User: A tryptophan sits among prolines in the loops of this site, on a cytochrome c domain-containing protein from Hyphomicrobiales. What does a 64-residue minibinder need to fit there?

Target: MFRLAMIAAAGFALSQSGAAAQEVSVDFGQHISIIGGCNDCHTVGYNESGGQIDPNLALKGSPEGFEGPWGKTFAKNLRLTVAKMSEDDWVKFSDTFKAAPPMPWYNVHALTDVEARSLYQYIKSLPGGNGDPAPDAIPPKG

Starting binder: MSEEEKELIEIGGDAFLERLKKNDPDLAKIFLEYFASGGKPVSEKFRRFLLRQIEFNAYLDERR

Backbone model:
Amino acid sequence: MFRLAMIAAAGFALSQSGAAAQEVSVDFGQHISIIGGCNDCHTVGYNESGGQIDPNLALKGSPEGFEGPWGKTFAKNLRLTVAKMSEDDWVKFSDTFKAAPPMPWYNVHALTDVEARSLYQYIKSLPGGNGDPAPDAIPPKG
Amino acid sequence: MSEEEKELIEIGGDAFLERLKKNDPDLAKIFLEYFASGGKPVSEKFRRFLLRQIEFNAYLDERR
Repeated sequence: MFRLAMIAAAGFALSQSGAAAQEVSVDFGQHISIIGGCNDCHTVGYNESGGQIDPNLALKGSPEGFEGPWGKTFAKNLRLTVAKMSEDDWVKFSDTFKAAPPMPWYNVHALTDVEARSLYQYIKSLPGGNGDPAPDAIPPKG
Repeated sequence: MSEEEKELIEIGGDAFLERLKKNDPDLAKIFLEYFASGGKPVSEKFRRFLLRQIEFNAYLDERR
């Protein structure tokens, strides 16, 4: 039995089984943005449409805000966040940042390197320009 | 509370609550109020957010 034949067969079996780790991609980044709930807060109209994503509005932040004991906080424009950093800087940021409630920064810290890089590439790929900053947080009444 | 909501809370609600208590105690109080009320929403916006994050936590735990 030739070693070449066994290597080729093993290579095809591995490719077909999907044994290789998930690769970084824009499509995987979109998937992570959906299951991670990025659009629930950072995309105007997402909840009202029942989960439709207009690529021109995706992840531009929202003026709706979240009221609570923290005052009122607003989901930031993620396109602007990503635009000011490299992919490597985004990975470091995604591992270490903190954010005001209710942003689940602790879940973002749990993303793998592939997931974080895919999310970066997805956000960078979005059309319709980067837009403007979300409103500044409003502190609770003193 | 819908059957889907009950299932999601049963799968991952306690784990998410412990993460909230550690990282976001104000949100933990909102989640406890929702959970204790048998799923009556504090607001529709918060209900959708809480359920999404329970589901995402299950994803994060499973693929680890």

Reply: Each round can be judged against the working design, the best so far. All structures and outcomes here are computed rather than measured, and real binding may differ.

User: The binder's Phe56, on helix 3, rests against the target's Ile35, Gly36 and Asn107. What does F56N do?

Reply: It ranks far worse, and the binder can no longer be placed reliably. A small polar amide probably cannot cover the surface that the ring does.

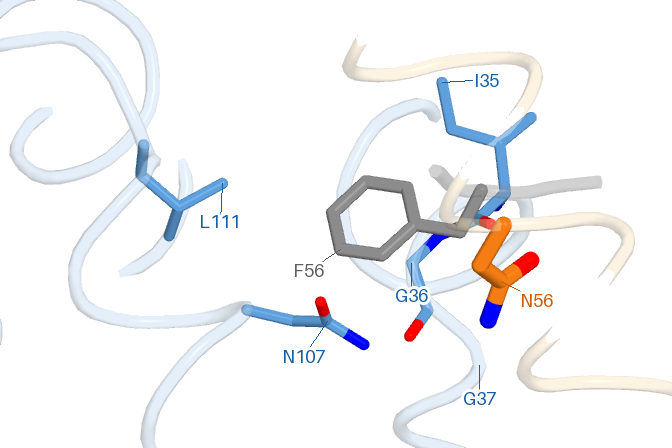
F56N near the target's Ile35, Gly36 and Asn107, with the old side chain gray, the new one orange and target residues blue. Throughout, dashed lines are the polar contacts of just the one model drawn; a bond that most other predictions lack is treated as absent in the text.

User: And F56L, against those same target residues?

Reply: This is strongly disfavored by the calculation too, with no dependable pose. Leucine is hydrophobic, so the ring's size or flatness seems to matter as well.

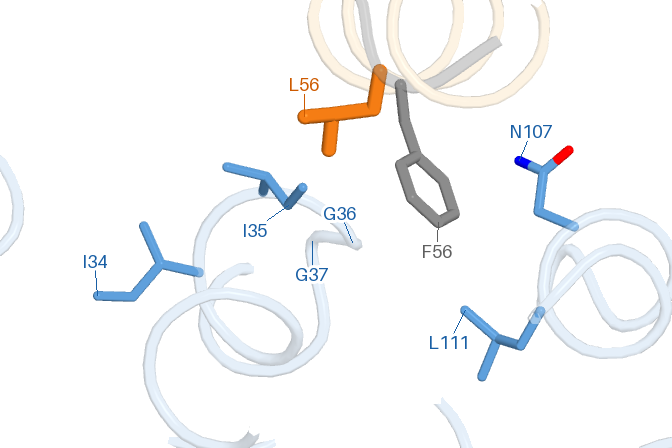
F56L beside the target's Ile35, Gly36 and Asn107.

User: On binder helix 1, Arg19 touches the target's Tyr106 and hydrogen-bonds to its Asn107. How does R19N fare?

Reply: It is predicted to weaken binding. The placement is uncertain, but asparagine may be too short to reach both partners.

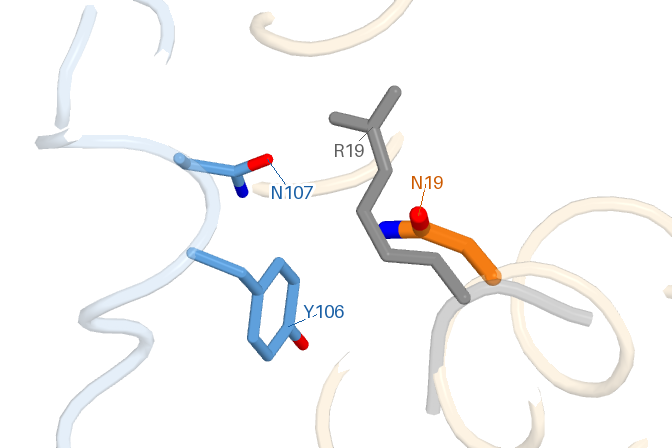
R19N with the target's Tyr106 and Asn107.

User: The binder's Tyr59, on helix 3, lies against the target's Ile32 and Ile35 and hydrogen-bonds to its Glu115. What about Y59T?

Reply: It is inferior by the score and has no trustworthy pose. A short polar side chain may be a poor neighbor for isoleucines.

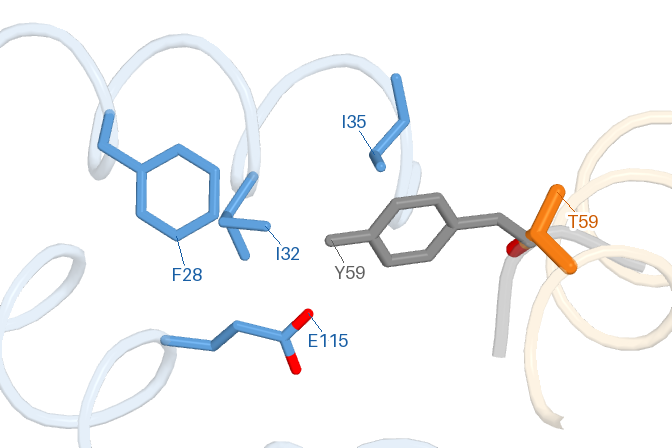
Y59T near the target's Ile32, Ile35 and Glu115.

User: What if the substitution at that spot is Y59V?

Reply: It ranks about the same, so the working design keeps tyrosine. Valine makes no lasting target contact, and the binder's Arg63 stops packing against the target's Glu115. The ring therefore looks dispensable, and threonine's problem may be its polarity, since valine has a similar shape.

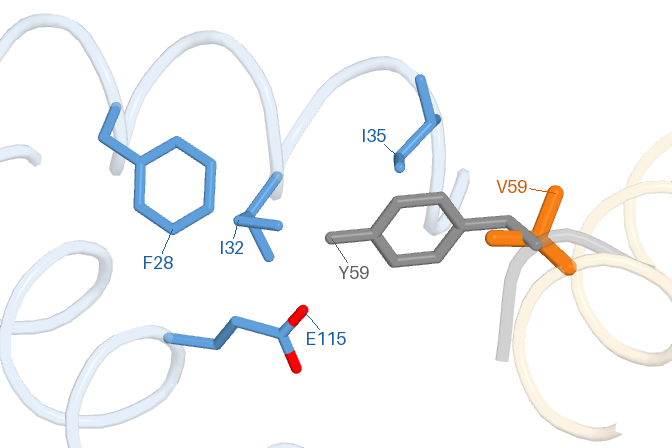
Y59V near the target's Ile32, Ile35 and Glu115.

User: R19E+N57Q replaces the binder's arginine at the target's Tyr106 and Asn107, and a helix 3 asparagine that only grazes that same Asn107. What happens?

Reply: The pair is expected to hurt. No reliable complex emerges. Reversing the charge could be responsible, but neither substitution is isolated.

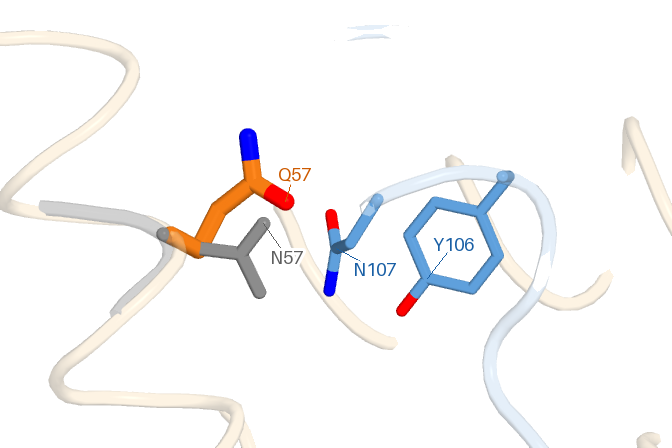
N57Q beside the target's Tyr106 and Asn107.

User: On binder helix 3, Phe46 contacts the target's Phe66, Trp70 and Pro102, while Arg52 meets the target's Gly37 and forms a salt bridge with its Asp40. How about F46Y+R52G?

Reply: That is far inferior by the score, and the pose is unresolved. Glycine cannot form the salt bridge and tends to loosen helices, while tyrosine brings a hydroxyl to a nonpolar patch. Either could explain the loss.

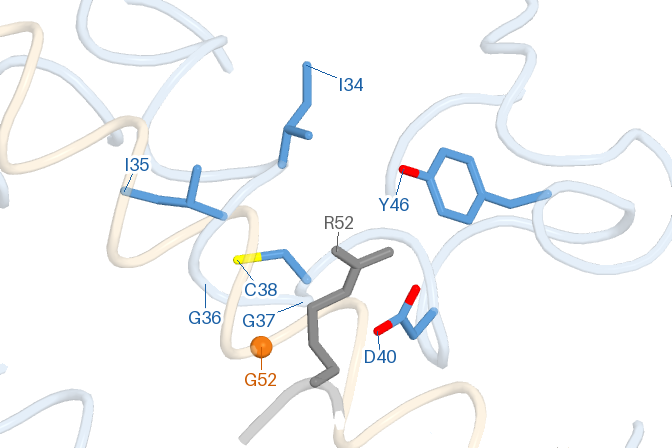
R52G laid onto the earlier design's pose, near the target's Gly36, Gly37 and Asp40.

User: F46L+Q53K changes that phenylalanine and the binder's Gln53, which touches the target's Pro104 and hydrogen-bonds to its Gly36 backbone and Asn107. What is the result?

Reply: The calculation strongly disfavors it and gives no firm placement. Lysine cannot accept hydrogen bonds as glutamine can, and leucine offers no aromatic face. Both are plausible causes, and this round cannot separate them.

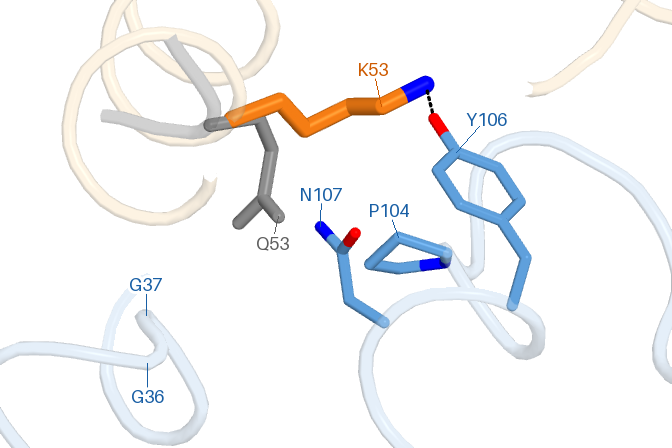
Q53K among the target's Gly36, Pro104 and Asn107.

User: Asn23, on binder helix 1, leans on the target's Trp105 and Tyr106. What does N23M+Y59W do, which also replaces the tyrosine at the target's Ile32, Ile35 and Glu115?

Reply: It ranks worse, with a pose too uncertain to read. Tryptophan may be too bulky, or methionine may fit poorly.

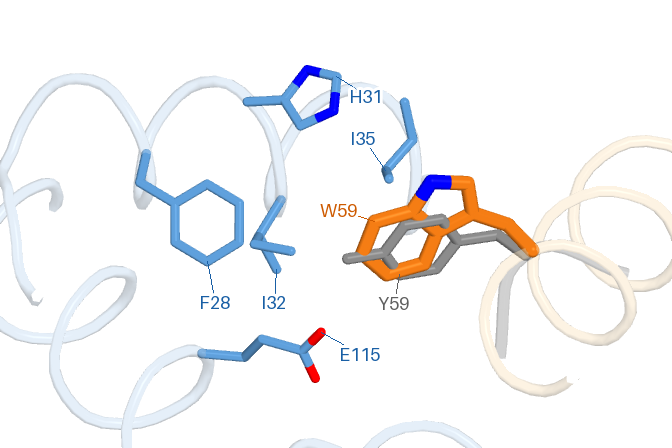
Y59W beside the target's Ile32, Ile35 and Glu115.

User: Ile30, on binder helix 2, touches the target's Trp70. What about I30L+F56Y, which also alters the ring over the target's Ile35, Gly36 and Asn107?

Reply: Binding is predicted to weaken greatly, and no clear pose remains. The earlier losses at binder position 56 make the added hydroxyl a suspect, though I30L could contribute.

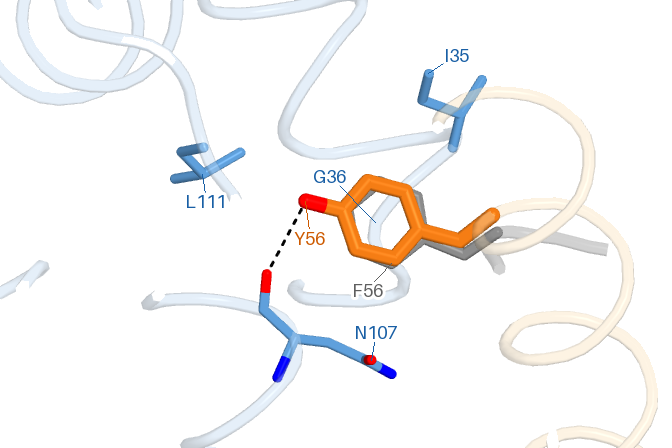
F56Y with the target's Ile35, Gly36, Asn107 and Leu111.

User: The binder's Glu10, on helix 1, has no consistent target contact, and its Leu27, on helix 2, touches the target's Pro102. How does E10R+L27I fare?

Reply: It is favored by the calculation and becomes the working design. The binder's Ile27 reaches the target's Trp70 and Pro101 as well as Pro102, while its Arg10 stays out of steady contact. Isoleucine's branching may suit these loops, but the charge change could also matter.

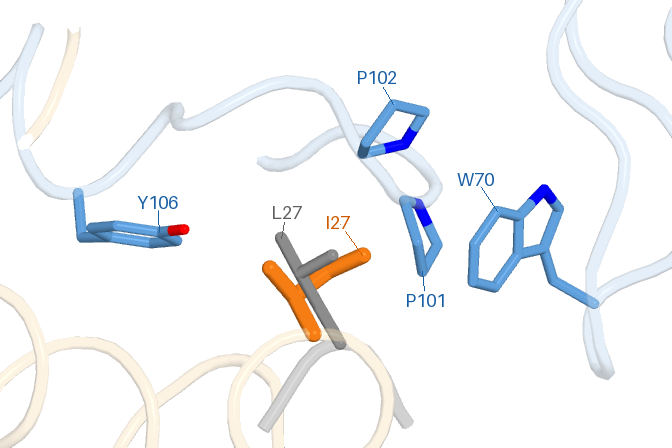
L27I among the target's Trp70, Pro101 and Pro102.

User: In this working design, the binder's Arg19 touches the target's Tyr106 without bonding to its Asn107. What does R19K do?

Reply: It is predicted to strengthen binding and is carried forward. Lysine keeps the contact with the target's Tyr106 and hydrogen-bonds to its Asn107. Given the asparagine and glutamate variants, a long positive side chain seems preferred, with lysine perhaps placing its tip better.

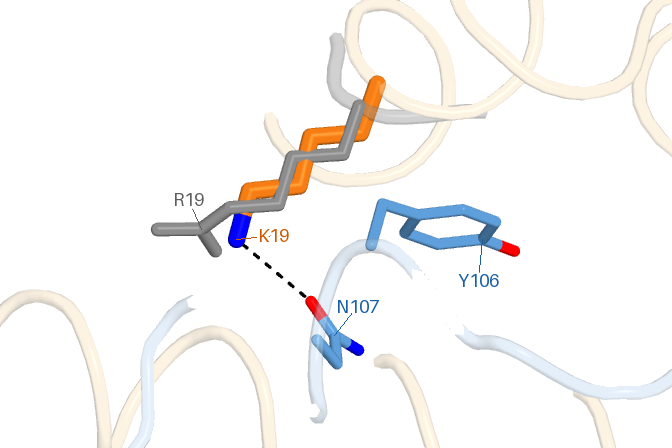
R19K beside the target's Tyr106 and Asn107.

User: On binder helix 3, Phe49 sits on the target's Pro102 and Pro104, and Asn57 brushes the target's Asn107. What about F49W+N57R?

Reply: It is expected to hurt badly. The binder has no settled position, and either larger side chain might crowd the interface.

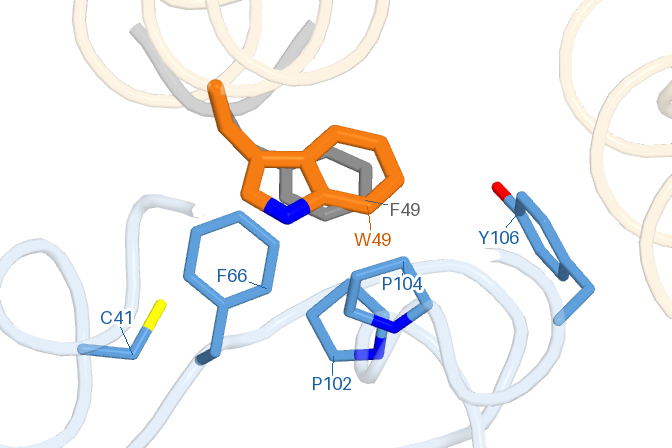
F49W near the target's Cys41, Pro102 and Pro104.

User: The binder's Ile54, also on helix 3, makes no sustained contact with the target. What comes of I54L?

Reply: It is superior by the score and joins the working design. Leucine has no steady target contact either, but the binder's Asn57 gains a hydrogen bond to the target's Asn107. The effect may be indirect, through packing within the binder.

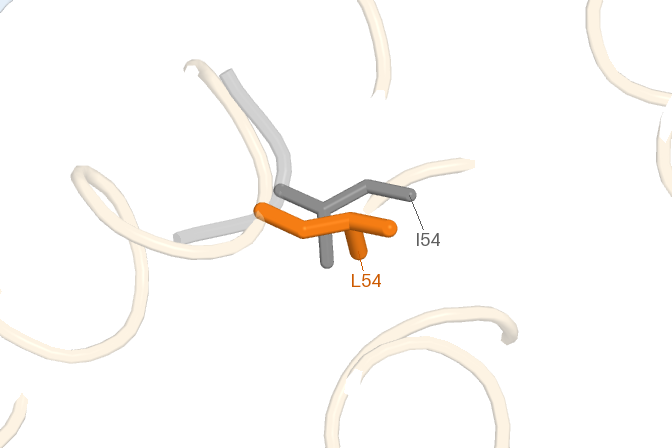
I54L, with no target residue close enough to draw.

User: And F46M, where the binder's ring meets the target's Phe66, Trp70 and Pro102?

Reply: It ranks far worse. Methionine only skims those residues. The binder's Phe56 also loses a contact it now has with the target's Leu111, and the new hydrogen bond from the binder's Asn57 disappears, although its Leu20 gains contact with the target's Tyr106. A flexible chain probably cannot anchor this patch as phenylalanine does.

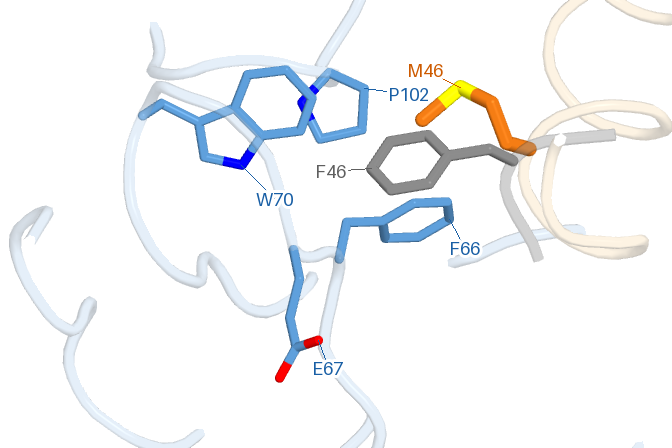
F46M among the target's Phe66, Trp70 and Pro102.

User: Phe16, on binder helix 1, only just reaches the target's Tyr106. How does F16Y do?

Reply: It is strongly disfavored by the calculation. Tyrosine holds no stable target contact, and the contacts do not explain so large a loss. Its hydroxyl might disturb the binder's own core.

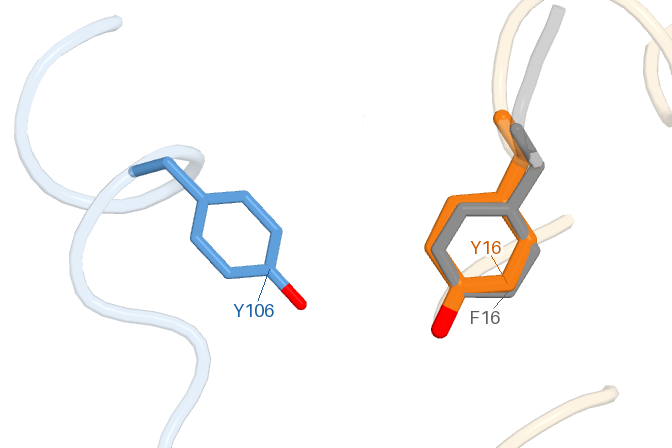
F16Y near the target's Tyr106.

User: The binder's Ile9, on the same helix, has no regular target partner. What about I9V?

Reply: It is inferior by the score. Valine also lacks a partner. Elsewhere, the binder's Leu20 picks up the target's Tyr106, while the binder's Asn57 loses its bond to the target's Asn107. The smaller side chain may shift how the helices sit together.

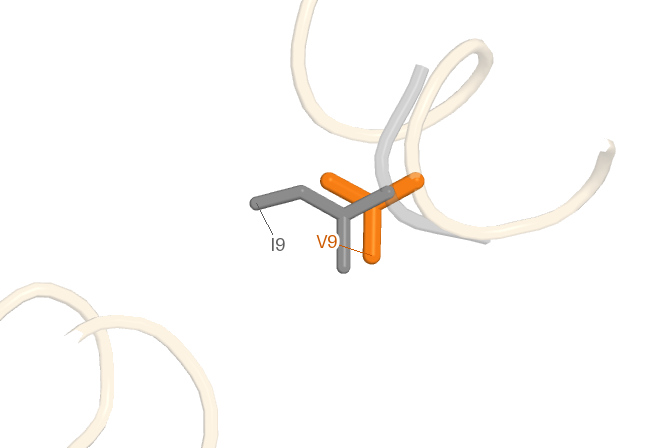
I9V, with no target residue near enough to show.

User: Which design ranks best overall?

Reply: The one carrying E10R+R19K+L27I+I54L ranks far better than the start, and its interface is predicted with confidence.

Final binder: MSEEEKELIRIGGDAFLEKLKKNDPDIAKIFLEYFASGGKPVSEKFRRFLLRQLEFNAYLDERR

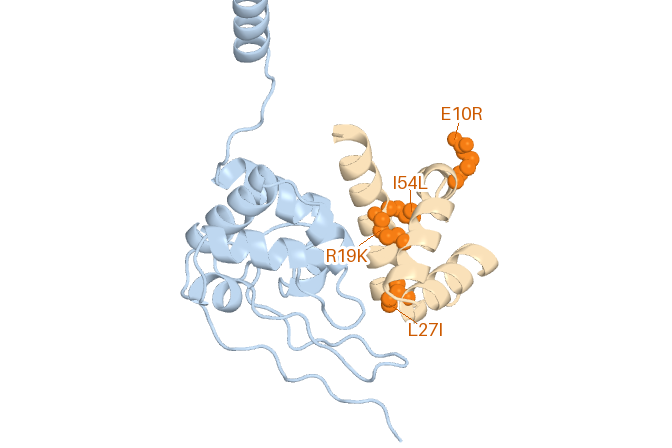
The whole final complex, with the target pale blue, the binder pale orange and side chains that differ from the start as orange spheres.

User: So what does this target want from a binder?

Reply: The predictions most clearly favor phenylalanine at binder positions 46 and 56, the first against the target's Phe66, Trp70 and Pro102, the second over its Ile35, Gly36, Asn107 and Leu111. They also favor lysine at binder position 19, reaching the target's Tyr106 and Asn107, and leucine at binder position 54, off the interface. The binder's Ile27 fits the target's tryptophan and prolines, though its gain comes together with E10R.

On evidence from paired substitutions only, they favor keeping the binder's Phe49 on the target's prolines, its Arg52 at the target's Asp40, and its Gln53 and Asn57 amides at the target's Asn107. Binder position 59 accepts tyrosine or valine.

The changes to avoid, by these predictions, are nonaromatic side chains at binder positions 46 and 56, short polar ones at 19 and 59, a hydroxyl on the binder's Phe16, and shortening its Ile9 to valine.